The surface this nanobody covers is made of two strands of the target, the loop that joins them, and parts of the neighboring helices. It offers a mix of aromatic rings, prolines and charged side chains. The target is a bacterial protein with the N-terminal domain of a PadR transcription regulator.

Target sequence: MNIEDWKSQLKRGTLEFCILLLIQSEPSYGYGIISKLEQYPIVAAKENTIYPLLRRLLKEGYIDANWREGTEGLPPRKYYSLTEKGLEYISAMSKEWTNLVCSIEALKGGASWTKD

Starting nanobody: QVQLQESGGGLVQAGGSLRLSCAASGNTSSIIISGWYRQAPGKEREFVASIFSSGSTGYADSVKGRFTISRDNAKNTVYLQMNSLKPEDTAVYYCAVILSSDDGDDDGAYYWGQGTQVTVSS

Co-folded model of the target and the binder:
């Protein structure tokens, strides 16, 4: 196991959360999500990874899809937005992310010695 | 699934008009968006106009004010009225639709017709 394998595991465990965070910030279409994620190399992913995740999130009821008119002469696009269930899920995921980060920081800072 | 048949293309002088038709058959009750795209030789297919089942319309900047998309629900037919035609409008025009039950990707959601040639002579 090398550091690249570990980074890949991190990506697999966090990509869904990242997608939901992007959709929470604004309604987004699939290719727009792919383009935005390229700004974050550790979680960047292509169509063959992103679209199956979007389909699963739709099926599970965390997001909705609606076709919208394009702006400024652009074609219609399928936009994704959060459902109420999706908002609750992001809230839960954010709390657990904070717990994980806090636990890891405690282990890094406190693991080397203990007080009585 | 749907079948689309375009008609109404042809040769016209610059400044002239044409009306394209796209007749749909099959699962037509599921159509939520109908539209027109065009492809000139050596170029990529580009958006021309769209109409939602709600009646809302959209147009590419290059055709606004000259082209009008409309729909006859009783005939399951979408029209593109093209006025003030320019040589730059020369292309194969494709009818396209999106169905409400489609789980496809953004780009893969479209069902396409065979295309009809529009040639605008200067």
């Amino acid at each position: 196991m090398n550091i690249e394998d570990w980074k890949s595991q991190l990506k697999r465990g966090t990509l869904e959360f990242c997608i939901l965070l992007l959709i929470q910030s604004e309604p987004s279409y699939g290719y727009g999500i792919i383009s935005k994620l390229e700004q974050y190399p550790i979680v960047a992913a292509k169509e063959n990874t992103i679209y199956p995740l979007l389909r699963r999130l739709l099926k599970e009821g965390y997001i909705d899809a609606n076709w919208r008119e394009g702006t400024e002469g652009l074609p219609p696009r399928k936009y994704y937005s959060l459902t109420e269930k999706g908002l609750e899920y992001i809230s839960a995921m954010s709390k657990e992310w904070t717990n994980l980060v806090c636990s890891i920081e405690a282990l890094k800072g406190g693991a080397s010695w203990t007080k009585d | 699934q749907v079948q689309l048949q375009e008609s109404g293309g042809g040769l016209v002088q610059a400044g002239g008009s044409l009306r394209l038709s796209c007749a749909a058959s099959g699962n037509t009750s599921s159509i939520i968006i109908s539209g027109w795209y065009r492809q000139a030789p050596g170029k990529e297919r580009e958006f021309v106009a769209s109409i939602f089942s709600s009646g809302s319309t959209g147009y590419a900047d290059s055709v606004k004010g000259r082209f009008t998309i409309s729909r006859d629900n009783a005939k399951n037919t979408v029209y593109l009225q093209m006025n003030s035609l320019k040589p730059e409008d020369t292309a194969v025009y494709y009818c396209a639709v999106i169905l409400s039950s489609d789980d496809g990707d953004d780009d893969g959601a479209y069902y396409w017709g065979q295309g009809t040639q529009v040639t605008v002579s200067s």

Numbering runs sequentially along each chain, with no antibody scheme applied. Every structure and binding change here is a computational prediction, not an experimental observation. Mutations are always in the binder, and the residues they touch are the target's.

What do S50Y and G108K, written S50->Y and G108->K, do to the starting design? In CDR2, S50 rests against the target's P76, while G108 in CDR3 has no lasting contact. The pair is superior by the score and becomes the running best. Y50 lies against E69, P75 and P76 and hydrogen-bonds to the G70 backbone, although the binder's F47 loses P76. K108 finds no steady partner, so tyrosine's reach along the loop is the likelier explanation, though neither mutation is tested alone.

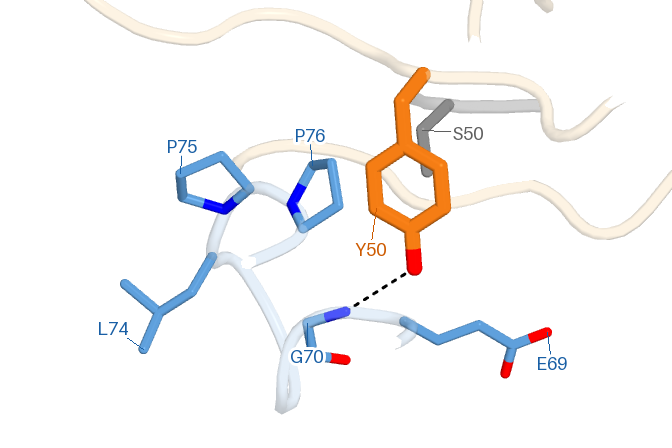
S50->Y beside the target's E69, G70, P75 and P76, with the old side chain gray, the new one orange and target residues blue. These views use one predicted model apiece and draw its polar contacts as dashes; the description keeps to bonds found in a majority of the models.

How does Y50->Q fare with F52->I? Y50 holds those loop contacts, and F52, also in CDR2, lies against W67, R68, E69 and P76. By the score, the variant is far inferior. It has no reliable predicted pose, perhaps because two broad rings that covered the strand and loop disappear together.

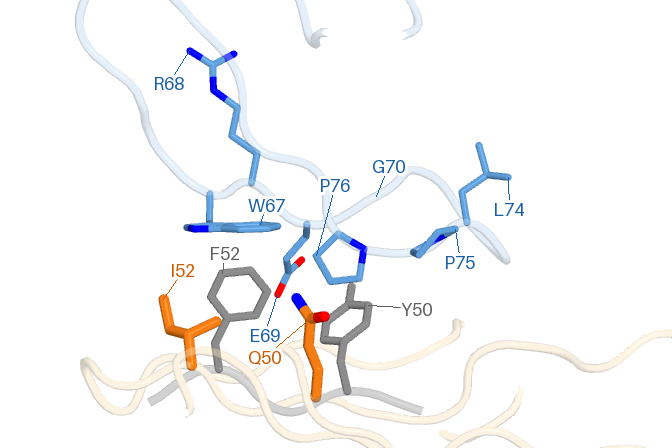
Y50->Q and F52->I near the target's W67, E69, G70 and P76.

What about F52->R and D105->E? F52 sits on the W67 patch, and D105 in CDR3 touches Y51 and forms a salt bridge with R55. The result is far inferior by the score. The model cannot place this binder with confidence. Glutamate keeps the charge at 105, so arginine in a ring's place is the more obvious suspect, but that is an inference.

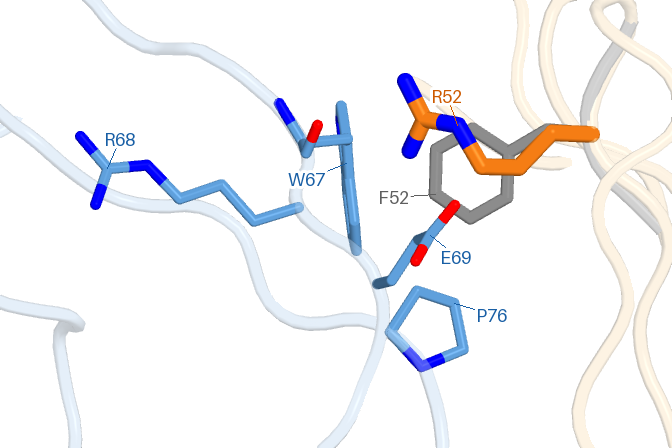
F52->R laid onto the earlier pose, with the target's W67, R68, E69 and P76.

Does the score respond to Y50->F and A109->V? Y50 bonds to G70 through its hydroxyl, and A109 in CDR3 touches W67. The variant comes out far inferior. F50 keeps E69 and P76 but loses P75 and the hydrogen bond, while V109 still meets W67. The binder's D102 also loses its links to W67 and K78. Either the missing hydroxyl or valine's extra bulk could be responsible.

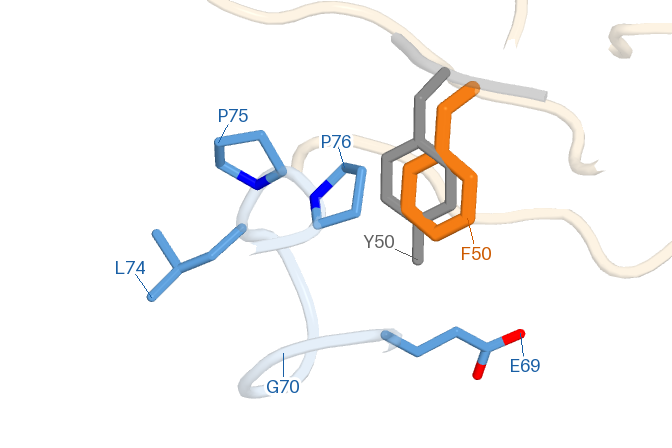
Y50->F beside the target's E69, G70, P75 and P76.

What happens with F52->N and I98->T? Both F52 and CDR3's I98 press nonpolar side chains against W67. This round is far inferior by the score. The binder adopts a different pose, with N52 hydrogen-bonding to N66 and the A65 backbone, and T98 to W67. These polar contacts seem a poor substitute for covering the tryptophan.

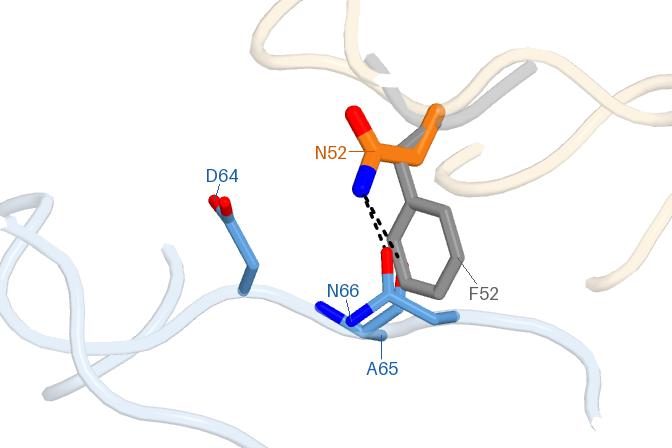
F52->N near the target's D64, A65 and N66, with the old binder laid onto the new pose.

How do D103->E and Y110->F compare? Both sit in CDR3, where D103 grazes R55 and K78, and Y110 grazes W67 and P76. The score rates the pair inferior. E103 stays peripheral and F110 settles against W67, while the binder's D102 loses its hydrogen bond to that tryptophan. The contacts do not clearly explain the decline.

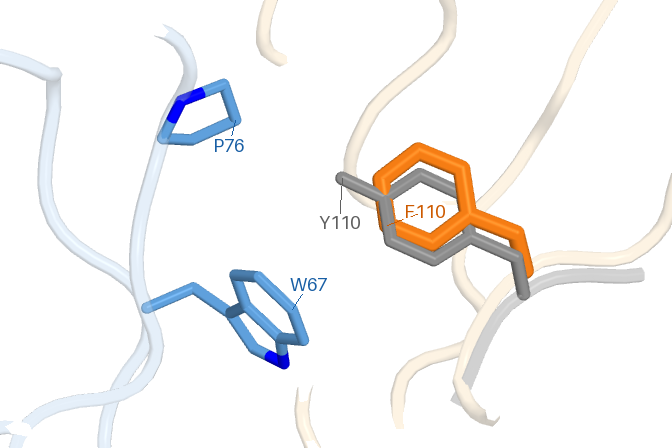
Y110->F beside the target's W67 and P76.

Where do Y50->R, Y59->F and D105->Q lead? Y50 lines the target's loop, Y59 in CDR2 only brushes G73, and D105 pairs with R55. They lead to a design far inferior by the score. No dependable pose emerges. Losing both the tyrosine's fit and the salt bridge could account for it.

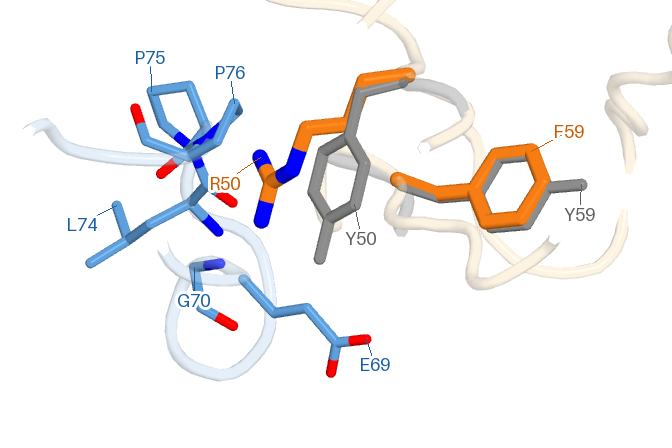
Y50->R and Y59->F laid onto the earlier pose, near the target's E69, G70, P75 and P76.

What comes of F52->Y, D105->L and D106->E? F52 covers the W67 patch and D105 meets Y51 and R55, while D106 lightly touches G30, Y51, W67, K78 and Y80. By the score, this trio is far inferior. With no trustworthy pose, the cause stays open. Leucine cannot pair with R55, and even an added hydroxyl may fit badly at 52.

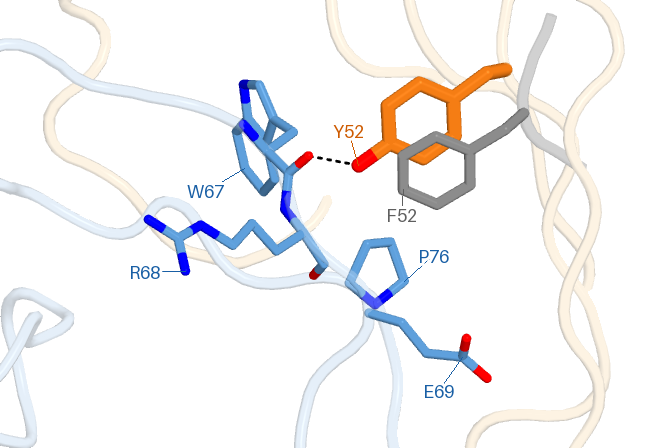
F52->Y with the target's W67, R68, E69 and P76.

And Y50->L with S56->A? Y50 packs along the loop and hydrogen-bonds to G70, while S56 in CDR2 hydrogen-bonds to E69. The combination proves far inferior by the score. Its placement is uncertain, but neither new side chain can form a hydrogen bond, which may loosen CDR2's hold on the loop.

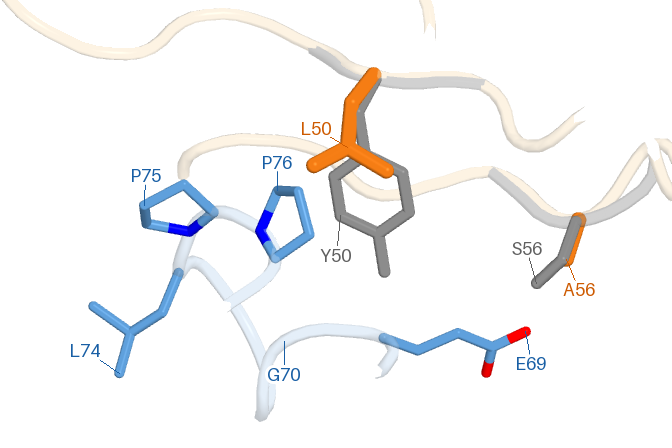
Y50->L and S56->A laid onto the earlier pose, near the target's E69, G70 and P76.

What do G104->D and D105->P change? G104 makes a backbone hydrogen bond to K78, and D105 touches Y51 and pairs with R55. This design is superior by the score, and both mutations join the running best. D104 takes over the R55 salt bridge and keeps the backbone bond, while P105 rests on Y51. Elsewhere in the binder, D106 gains W67 and R77, F52 loses R68, and D102 trades its W67 bond and K78 salt bridge for a backbone bond to K78. Moving the acid along probably preserves the charge pairing while proline stiffens CDR3.

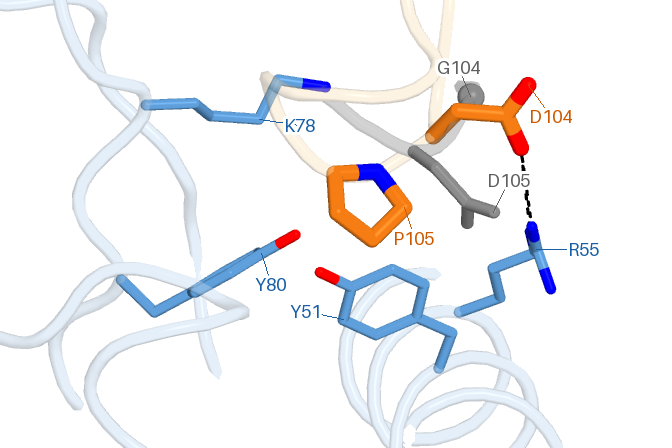
G104->D and D105->P with the target's Y51, R55, K78 and Y80.

What is the effect of S56->R and I98->V? S56 hydrogen-bonds to E69, and I98 leans on W67. The variant is about level by the score, so the running best stands. R56 lies against E69 without a salt bridge, and V98 still reaches W67. Keeping the same partners may be why little changes.

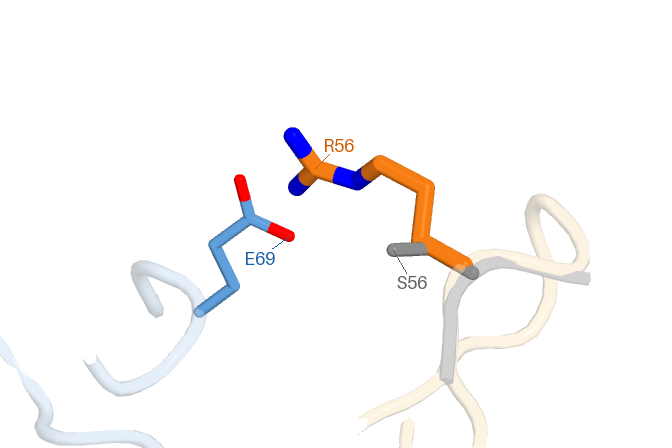
S56->R beside the target's E69.

How does F52->Y do alongside D106->L? F52 touches W67, E69 and P76. D106 now contacts W67, forms a salt bridge with R77 and hydrogen-bonds to the K78 backbone. The score puts this variant far inferior to the running best. There is no convincing pose to inspect. Leucine would be a poor match for the basic R77 and K78, though the tyrosine may share the blame.

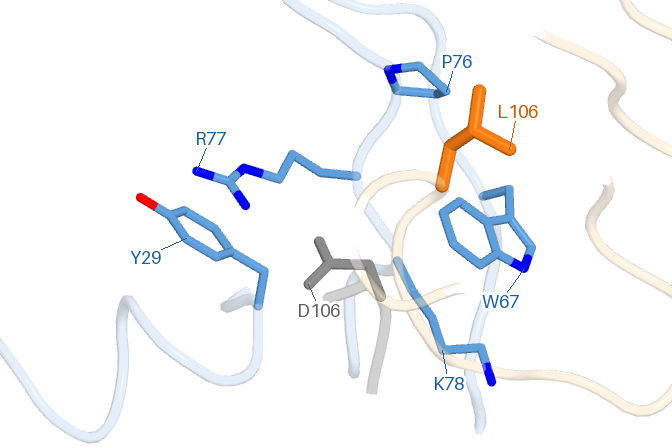
D106->L laid onto the earlier pose, with the target's W67, R77 and K78.

What follows from D106->S and K108->N? D106 pairs with R77, and K108 by now pairs with the target's E47 and rests on Y51. The outcome is inferior by the score. S106 shifts to Y51, and N108 has no stable contact. The binder's D107 loses its bond to Y51, along with its unfavorable closeness to E47. New contacts from the binder's D102 and P105 apparently cannot offset the two lost salt bridges.

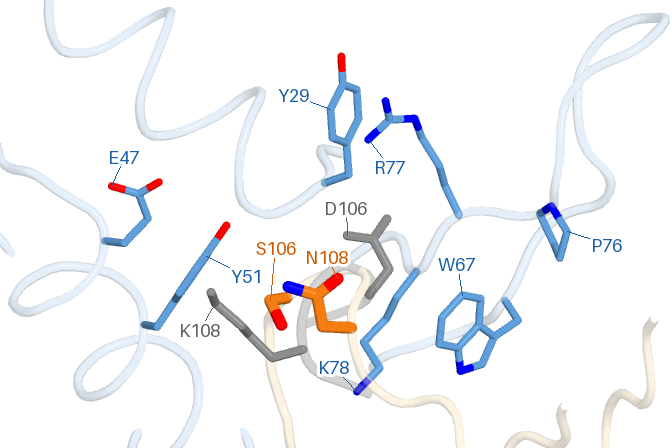
D106->S and K108->N with the target's E47, Y51, R77 and K78.

What if the mutations are Y50->R, Y59->R and Y110->R? Y50 engages E69, G70 and P76, whereas Y59 just skims G73, and Y110 skims P75 and P76. The triple mutant is far inferior by the score. The model finds no firm pose. Every replacement of Y50 has fared badly, which points to that position, though each came with other mutations.

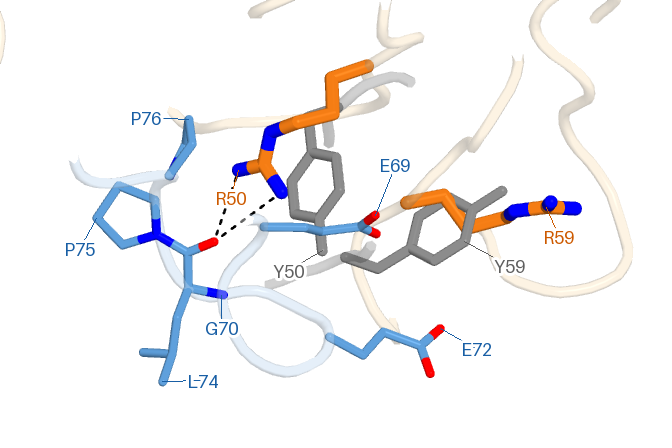
Y50->R and Y59->R near the target's E69, G70, E72 and P76.

How does S56->P with Y110->R turn out? S56 bonds to E69, and Y110 sits at the edge of P75 and P76. By the score, it is inferior. P56 touches E69 without a hydrogen bond, and R110 has no consistent partner. The binder's P105 gains L54, R55 and Y80, but its D106 loses packing on W67 and R77, and its D102 loses the backbone bond to K78. That shift in CDR3 may be the cost.

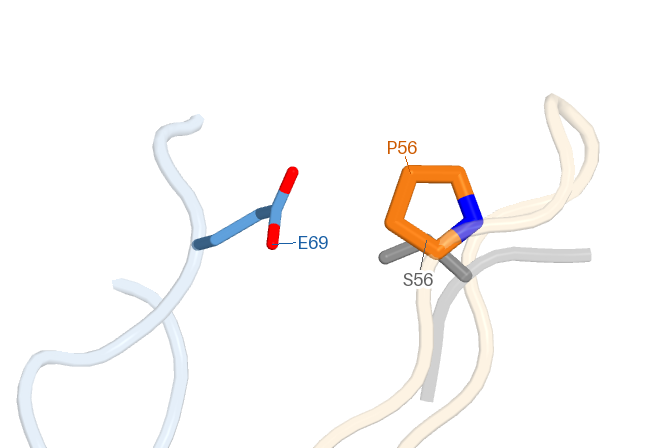
S56->P beside the target's E69.

What do S56->R, I98->V and D102->S do together? S56 bonds to E69, I98 touches W67, and D102 makes a backbone hydrogen bond to K78. The set is superior by the score and becomes the running best. R56 now forms a salt bridge with E69, V98 and S102 keep the old contacts, and the binder's Y110 settles on W67. The first two mutations alone were level, so D102->S makes the difference in this setting. A backbone bond needs no acidic side chain, and removing one may ease repulsion within the aspartate-rich CDR3.

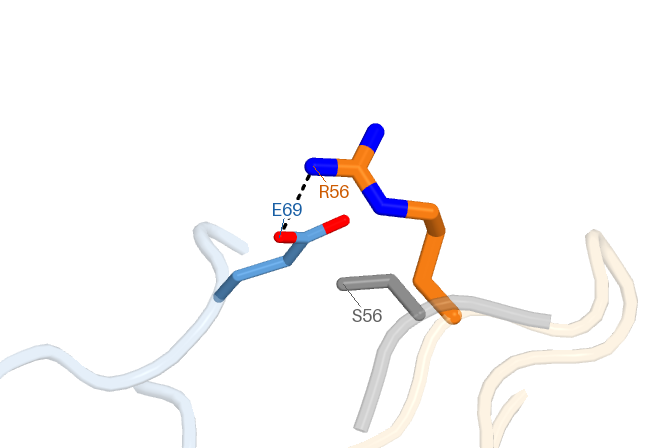
S56->R with the target's E69.

That design is the overall best, far superior to the start by the score, and its predicted interface is confident. It carries S50->Y, S56->R, I98->V, D102->S, G104->D, D105->P and G108->K.

Final nanobody: QVQLQESGGGLVQAGGSLRLSCAASGNTSSIIISGWYRQAPGKEREFVAYIFSSGRTGYADSVKGRFTISRDNAKNTVYLQMNSLKPEDTAVYYCAVVLSSSDDPDDKAYYWGQGTQVTVSS

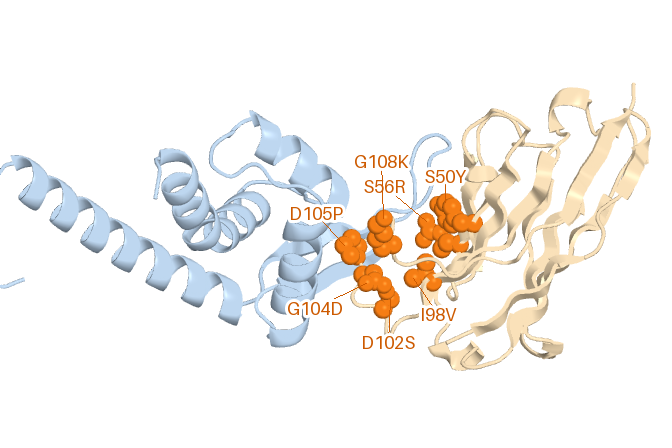
The whole final complex, with the target pale blue, the binder pale orange and side chains that differ from the start as orange spheres.

The predictions favor a binder that covers the target's W67 and its loop through P76 with mostly nonpolar side chains. The binder's I32, I33, F52, V98, A109 and Y110 surround the tryptophan, while framework F47 meets G73, L74 and P75. Position 50 is best served by tyrosine, whose ring packs against the loop as the side chain bonds to the G70 backbone. Position 52 favors phenylalanine.

Around that core, the predictions favor well-placed charges: binder D104 against R55, D106 against R77, K108 against E47 and R56 against E69. Proline at 105 suits the target's Y51, and a small neutral serine serves at 102, where the backbone makes the contact. The changes to avoid are replacing Y50 or F52, even with a close aromatic relative, and removing the charges at 106 and 108. All of those were tried alongside other mutations, so their individual costs remain inferred.